Fitting a nanobody to an archaeal thioredoxin

How do you grip a surface that mixes charged side chains with small oily patches? Charges give up their water reluctantly unless a partner is waiting, while oily groups need a close fit. That is the problem at this site on an archaeal thioredoxin, where helix ends and loops meet both ends of the chain. Every structure and binding effect here is inferred by computation, and none is observed in an experiment.

The target: MKIKVYGSSGCEKCSSLKEKIEEVIDELDNEKQLKVEKIEDMAEMASKGIMSTPAVSISGEVKFRGRLPSKEEIREELI

The starting nanobody: DVQLQASGGGSVQAGGSLRLSCVASQNIDDDTAVGWYRQVPGSQRERVALILRRYLHYAGSVEGRFTISRDNAKNSIYLQMNNLKPEDSAVYYCRARDDNVYWGQGTQVTVSS

In silico complex, binder last:
């Protein structure tokens, strides 16, 4: 399962979101199989129709756009 | 595509026990979230129990009475249901999730008072 966090290199919310998702993965004891990648490539964002950051895709499907999901919302997408 | 075959449902008296089984058509491992859900007519399907590695969840109404387990070598998921109550009557569905979500066809549990 691939998890991608979209946002520019200067986006503190995007970096904080990546850390939050990594915390949920650790709580699920699944970090060996789940890796969170931060995507800063504007062409990739455009190809996914991402117009607002932070955004998150899980297994190629965008699940959150332009907001910070809670840990509970993240967990529900991973179980 | 993973196919799930659930079995073990039936009719029991209140206070009785049943053991549900679910066999997967393909390999399941510890990174596959597995669970049991139930539904009565007119209600949403509710999560009864789920296991993913060390993460274990039970609905409050079944905690202490139901036990989920998995046997990856047999590609099987189980639900031991003890001290059954009439409110446990429902269709029970097994679920497996990796990148995709897979559902079994369900097995009826009926608990009479």
């Amino acid at each position: 399962m691939k998890i991608k966090v979209y946002g520019s290199s200067g986006c503190e919310k995007c970096s904080s979101l990546k850390e939050k998702i990594e915390e949920v993965i650790d709580e699920l004891d699944n970090e060996k199989q789940l890796k969170v990648e931060k995507i800063e490539d504007m062409a990739e964002m455009a190809s996914k129709g991402i117009m607002s950051t932070p955004a998150v895709s899980i297994s190629g499907e965008v699940k959150f756009r332009g907001r910070l999901p809670s840990k509970e919302e993240i967990r529900e997408e991973l179980i | 595509d993973v196919q799930l075959q659930a079995s073990g449902g039936g009719s029991v008296q209140a206070g009785g026990s049943l053991r549900l089984s679910c066999v997967a058509s393909q390999n399941i491992d510890d990174d596959t979230a597995v669970g049991w859900y139930r539904q009565v007519p007119g209600s949403q399907r509710e999560r009864v129990a789920l296991i993913l590695r060390r993460y274990l969840h039970y609905a409050g109404s079944v905690e202490g009475r139901f036990t989920i387990s998995r046997d990856n070598a047999k590609n099987s998921i189980y639900l031991q249901m003890n001290n059954l109550k009439p409110e446990d009557s429902a269709v029970y569905y097994c679920r497996a999730r990796d990148d995709n979500v897979y559902w079994g066809q369900g097995t009826q549990v009926t608990v009479s008072s």

Residues are numbered sequentially along each chain, without an antibody numbering scheme. Swaps are always in the binder, and target residues are labelled as such. Each variant is built on and compared with the best design so far, the parent sequence.

Should we expect D29W and D31F in CDR1, with R53G in CDR2, to change binding? Prediction: yes, much for the better. Position 29, previously without a steady partner, now hydrogen-bonds through its backbone to target Q33, which F31 only grazes where D31 packed against it. G53 gives up the arginine's hold on target D29 and N30, while T32, R47 and L52 gain packing on target M1, I79 and L78 respectively. The loops may be settling more snugly, though no single swap can take the credit. All three carry forward.

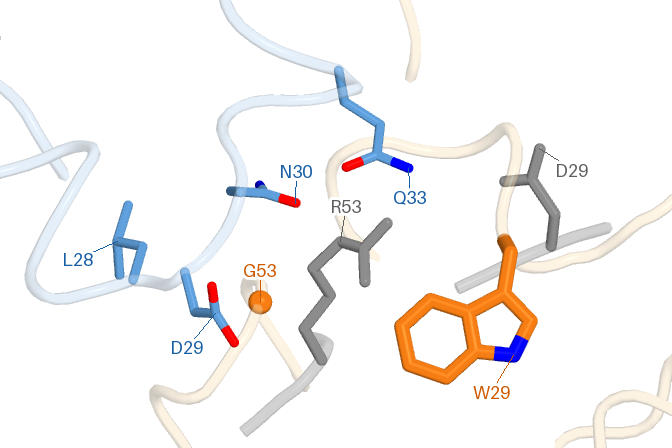
R53G and D29W near target L28, D29, N30 and Q33, with old side chains gray, new ones orange and target residues blue. Only one of the repeated predictions is pictured each time, with dashes for its possible hydrogen bonds; the description keeps to bonds found in a majority of the models.

What would you expect from R54N in CDR2? Prediction: much weaker binding, with no reliable docking. R54 lies against target L28 and D29 and shares a backbone-to-backbone hydrogen bond with L28. Asparagine keeps that backbone, so the loss probably concerns arginine's reach or its charge beside an acidic loop.

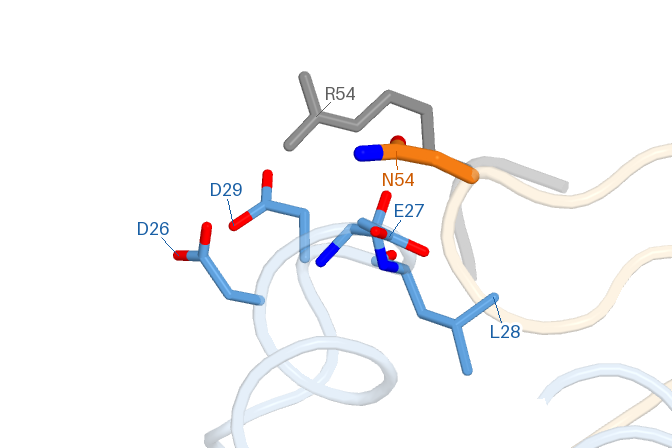
R54N on the parent's pose, near target E27, L28 and D29.

Would G53R and R54Y in CDR2, with D98E in CDR3, tighten the nanobody's grip or loosen it? Prediction: they loosen it greatly, and the model cannot place the binder with confidence. G53 only brushes target L28 and N30, as D98 does target M1 and S59. An arginine at 53 evidently fails to make up for the other changes, which include losing the one at 54.

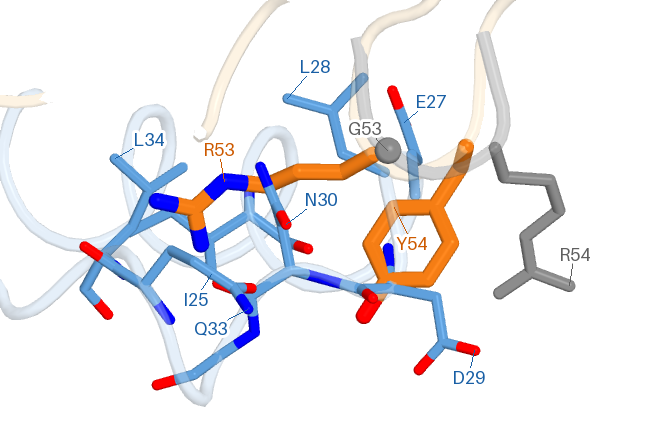
R54Y and G53R on the parent's pose, near target L28, D29 and N30.

Do D30T in CDR1 and L52N and R54Y in CDR2 leave binding intact? Prediction: no, it falls sharply and no dependable complex emerges. D30 hardly reaches target Q33, but L52 rests on target L28 and L78. Polar asparagine probably suits those leucines poorly, although R54 is lost too.

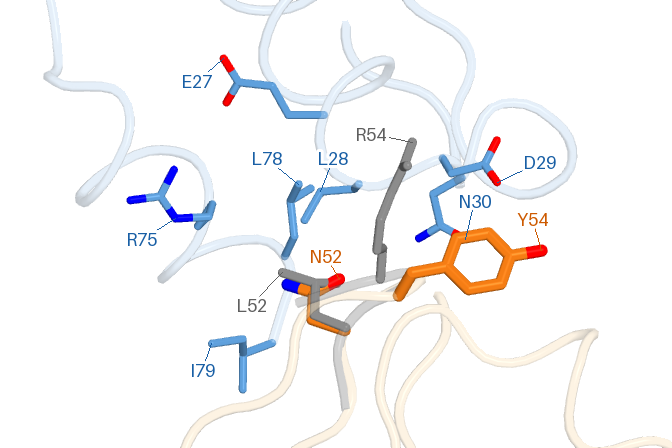
L52N and R54Y on the parent's pose, near target L28, D29 and L78.

What happens with T32W, L52F and R97M, one in each CDR? Prediction: much weaker binding and an uncertain placement. T32 fits against target M1 and L34, and L52 against the leucines, so large rings may crowd both spots. Methionine also cannot reproduce R97's hydrogen bonds to the backbone of target E77 and I79.

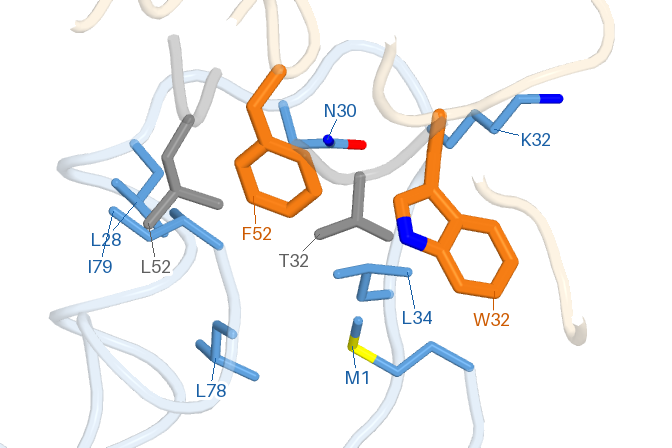
L52F and T32W near target M1, L28, L34 and L78.

Would D30E, H57F and V101T, again one per CDR, help or hurt? Prediction: they help. Where D30 grazed target Q33, E30 makes a backbone hydrogen bond to target K32. Positions 57 and 101 have no steady target contact before or after. D98 gains a hydrogen bond to the backbone of target M1 and packs on target M1 and K32, while R47 loses its packing on target I79 and R54 on target D29. The benefit may come from better seated loops, and this trio joins the parent sequence.

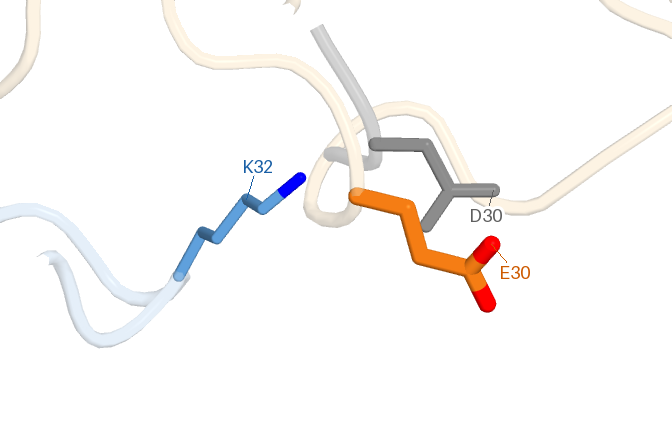
D30E beside target K32.

Should we expect R54G, with R95D and D98I in CDR3, to alter binding? Prediction: yes, much for the worse, with no convincing fit. R54 now engages target E27 and L28, and glycine strips away its side chain. Isoleucine cannot keep D98's salt bridge to target K32. R95 only skims target I79, but reversing its charge near the target's C-terminus may add to the damage.

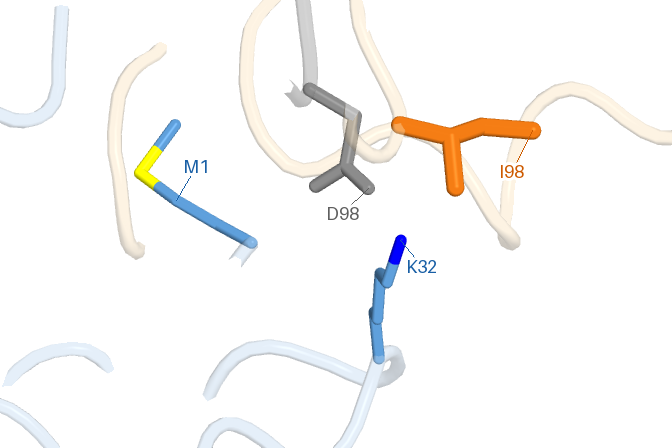
D98I on the parent's pose, near target M1 and K32.

What would Y55W do in CDR2? Prediction: it weakens binding greatly, leaving the docking unresolved. Y55 packs against target L28 and R75. Tryptophan is aromatic too, but its larger, differently shaped ring system may not fit there, and it lacks the hydroxyl.

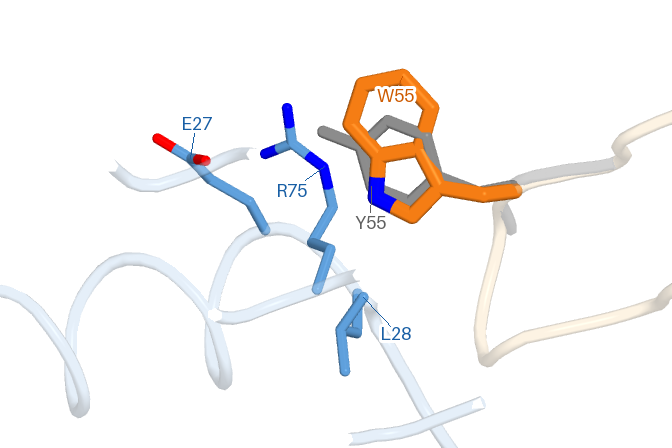
Y55W on the parent's pose, near target E27, L28 and R75.

Is the binder better or worse with F31Y in CDR1 and L52F and Y55V in CDR2? Prediction: much worse. F52 keeps target L28, L78 and I79, and V55 keeps target L28, but both lose target R75. Y31 drops its predecessor's faint contacts, and W29, E30 and R97 let go of target E31, K32 and S59 respectively. R47 regains target I79, yet the reshaped CDR2 seems to loosen the wider interface.

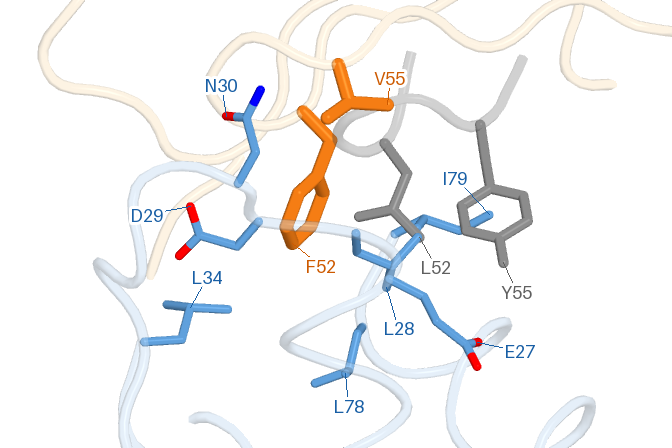
L52F and Y55V near target L28, L78 and I79.

Does R54Y alone leave binding intact? Prediction: no, it drops steeply and no trustworthy complex forms in the model. R54 packs on target E27 and hydrogen-bonds to the backbone of target E27 and L28. Tyrosine fails as asparagine did, suggesting that neither bulk nor polarity can replace a long, flexible, positive side chain.

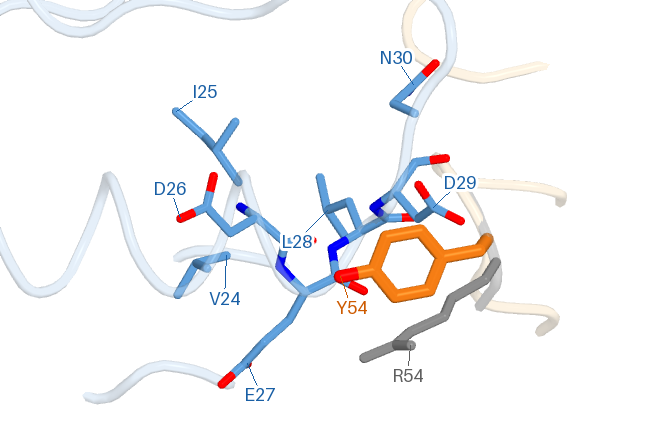
R54Y on the parent's pose, near target E27, L28 and D29.

What would you expect from N100D in CDR3? Prediction: stronger binding. Neither residue touches the target steadily, so the effect appears indirect. R54 gains packing and a salt bridge with target D29, and T32 packs on target L34. Meanwhile L52 loses target R75, Y55 loses target L28, and R97 loses its bond to target S59. The contacts do not explain how the swap causes these shifts. It carries forward.

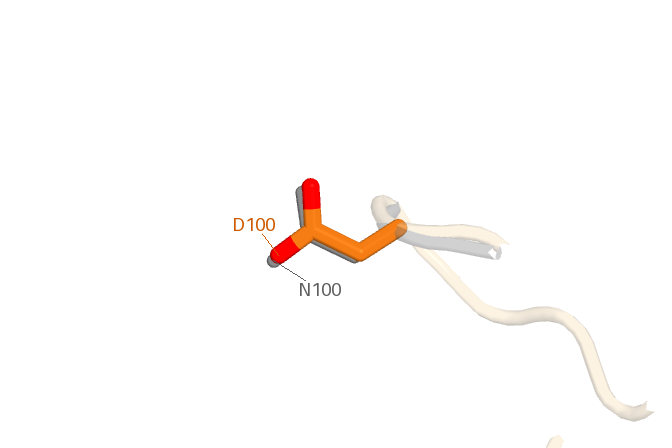
N100D, with no target residue close enough to draw.

Would F57I in CDR2, with R95D and D98E in CDR3, help or hurt? Prediction: they hurt badly, and the binder finds no assured position. F57 merely brushes target I79, but R95 donates a hydrogen bond to that residue's backbone, a job aspartate cannot do. Glutamate keeps D98's charge, though its extra length may upset the fit with target M1 and K32.

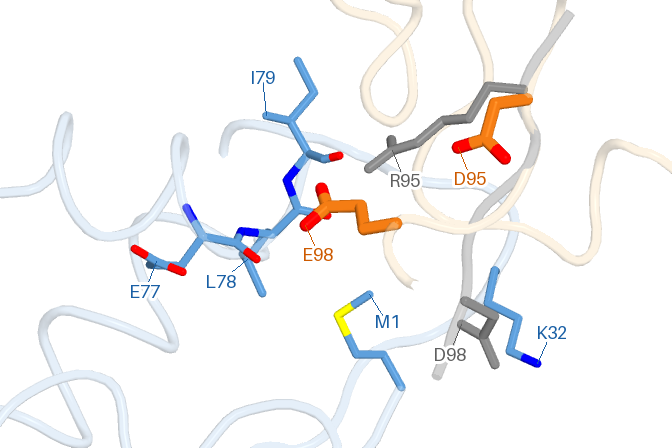
D98E and R95D on the parent's pose, near target M1, K32 and I79.

Should we expect G53N and F57Y in CDR2, with D98L in CDR3, to change binding? Prediction: yes, much for the worse, with no settled arrangement. G53 and F57 touch the target only lightly. The clearest chemical loss is at 98, where leucine can neither pair with target K32 nor hydrogen-bond through its side chain to target M1, though the other swaps may contribute.

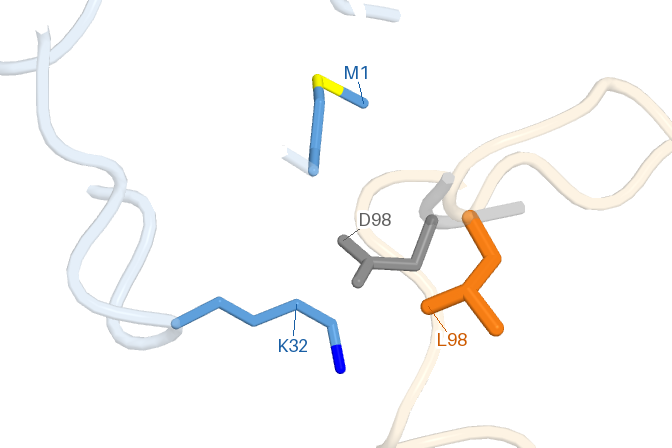
D98L near target M1 and K32.

What follows from L52R, G53R and R54G in CDR2? Prediction: far weaker binding and no credible docking. L52R puts a charge against oily target L28, L78 and I79, G53R adds bulk, and R54G removes the salt bridge to target D29. The loop becomes more positive overall, so where the charge sits probably matters more than how much there is.

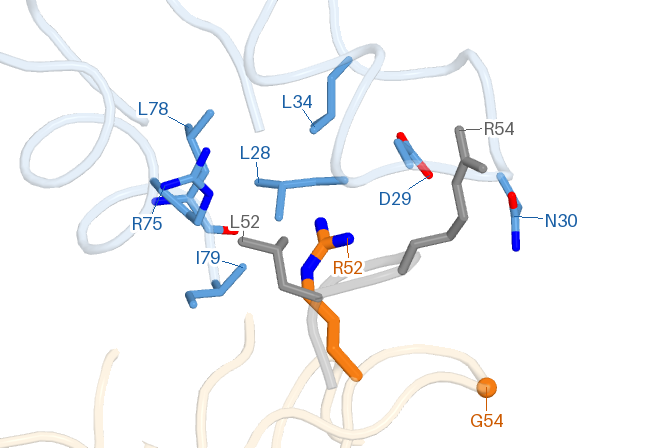
L52R and R54G near target L28, D29, L78 and I79.

Are W29D and A33S in CDR1, with R97V in CDR3, a gain or a loss? Prediction: a large loss, with the binder's placement in doubt. W29 packs on target E31, which an aspartate could repel. Serine adds polarity where A33 meets target I79, and valine cannot make R97's hydrogen bond to the backbone of target E77. Any of these could be responsible.

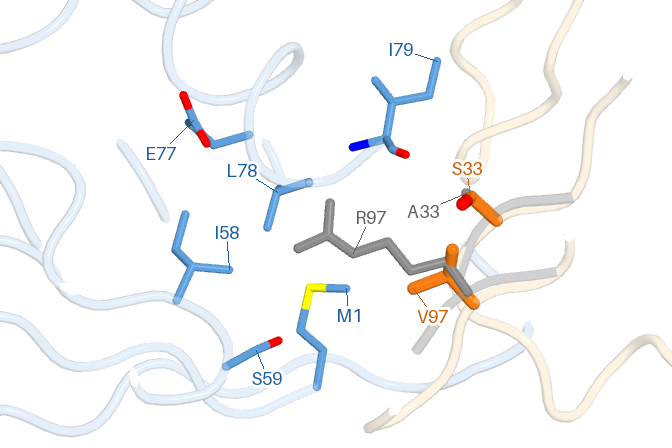
R97V and A33S on the parent's pose, near target M1, E77 and I79.

Do L52Y and Y55D in CDR2, with D98S in CDR3, preserve binding? Prediction: no, it is much weaker. Y52 trades target L78 for R75, D55 loses the tyrosine's packing on target R75 and I79, and S98 gives up the salt bridge and barely reaches target M1. D99 gains a bond to the backbone of target M1, but T32's packing and R54's backbone bond disappear. An acid near target R75 seems a poor substitute for a ring.

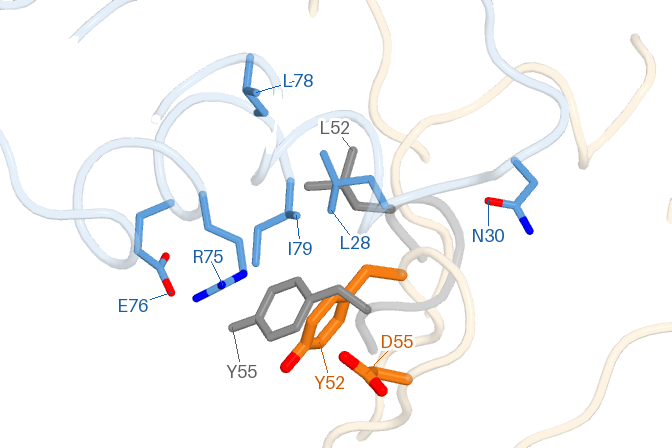
L52Y and Y55D near target L28, R75, L78 and I79.

What would D99S do in CDR3? Prediction: it weakens binding sharply, and the model loses confidence in the complex. D99 nestles against target M1, K2 and S59, hydrogen-bonding to S59 and the backbone of K2. Serine is shorter and neutral, so it probably cannot sustain that network near the target's positive N-terminus.

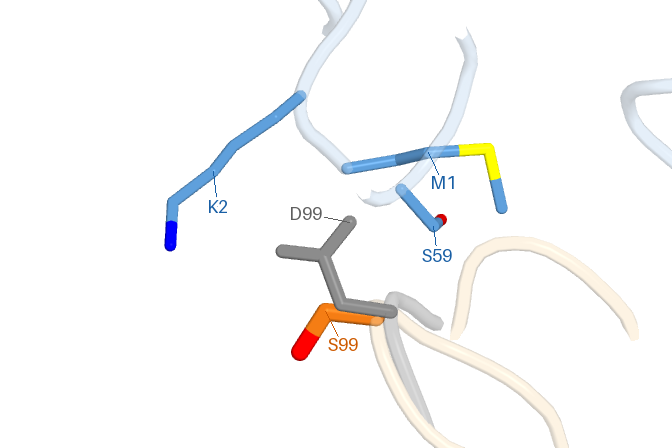
D99S on the parent's pose, near target M1, K2 and S59.

Would Y55F in CDR2, with D98S and D99E in CDR3, give a stronger binder or a weaker one? Prediction: a far weaker one, with no reliable fit. The ring that meets target R75 and I79 loses its hydroxyl, position 98 loses the charge that pairs with target K32, and the acid beside target K2 and S59 grows longer. Each looks modest, and their effects cannot be separated.

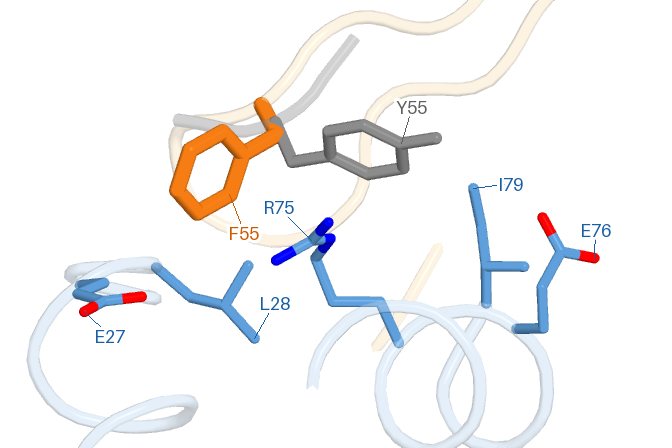
Y55F on the parent's pose, near target L28, R75 and I79.

The best design overall is the N100D variant, which also carries D29W, D30E, D31F, R53G, H57F and V101T. It is predicted to bind far better than the starting nanobody, with a confidently modelled interface.

Its sequence: DVQLQASGGGSVQAGGSLRLSCVASQNIWEFTAVGWYRQVPGSQRERVALILGRYLFYAGSVEGRFTISRDNAKNSIYLQMNNLKPEDSAVYYCRARDDDTYWGQGTQVTVSS

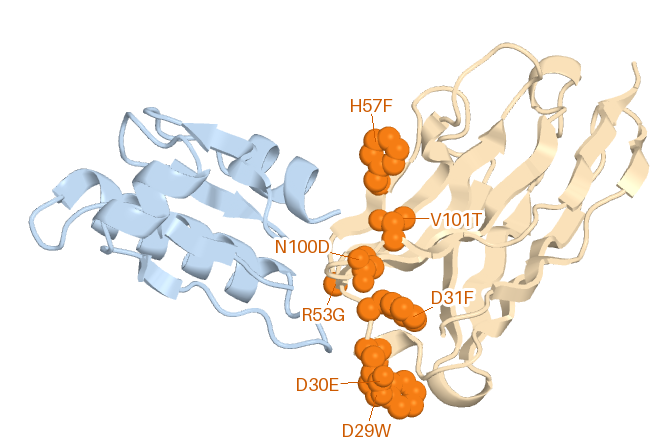
The final complex, with the target pale blue, the binder pale orange and side chains that differ from the start as orange spheres.

So what does this target want? The predictions favor a compact oily center, with binder A33, L50 and L52 against target I79, and L52 also reaching target L28 and L78. Beside it, they favor a tyrosine at 55 against target R75 and I79, and a small residue at 32 against target M1 and L34.

Around that center, they favor precisely placed charges. Binder R54 and the framework's R47 and R70 pair with target D29, E76 and E31 respectively, while R95 and R97 bond to the backbone of target I79 and E77. Aspartates at 98 and 99 hold target M1, K2, K32 and S59, with a third at 100 apparently helping indirectly. In CDR1, W29 rests on target E31 and the backbone of E30 bonds to target K32.

The firmest predicted warnings come from single swaps: avoid asparagine or tyrosine at 54, tryptophan at 55 and serine at 99. Replacing L52, R95, R97 or D98, or giving G53 a side chain, also fares badly, though these were only ever tried in combination. The predictions favor keeping that core and exploring the loop positions around its edge.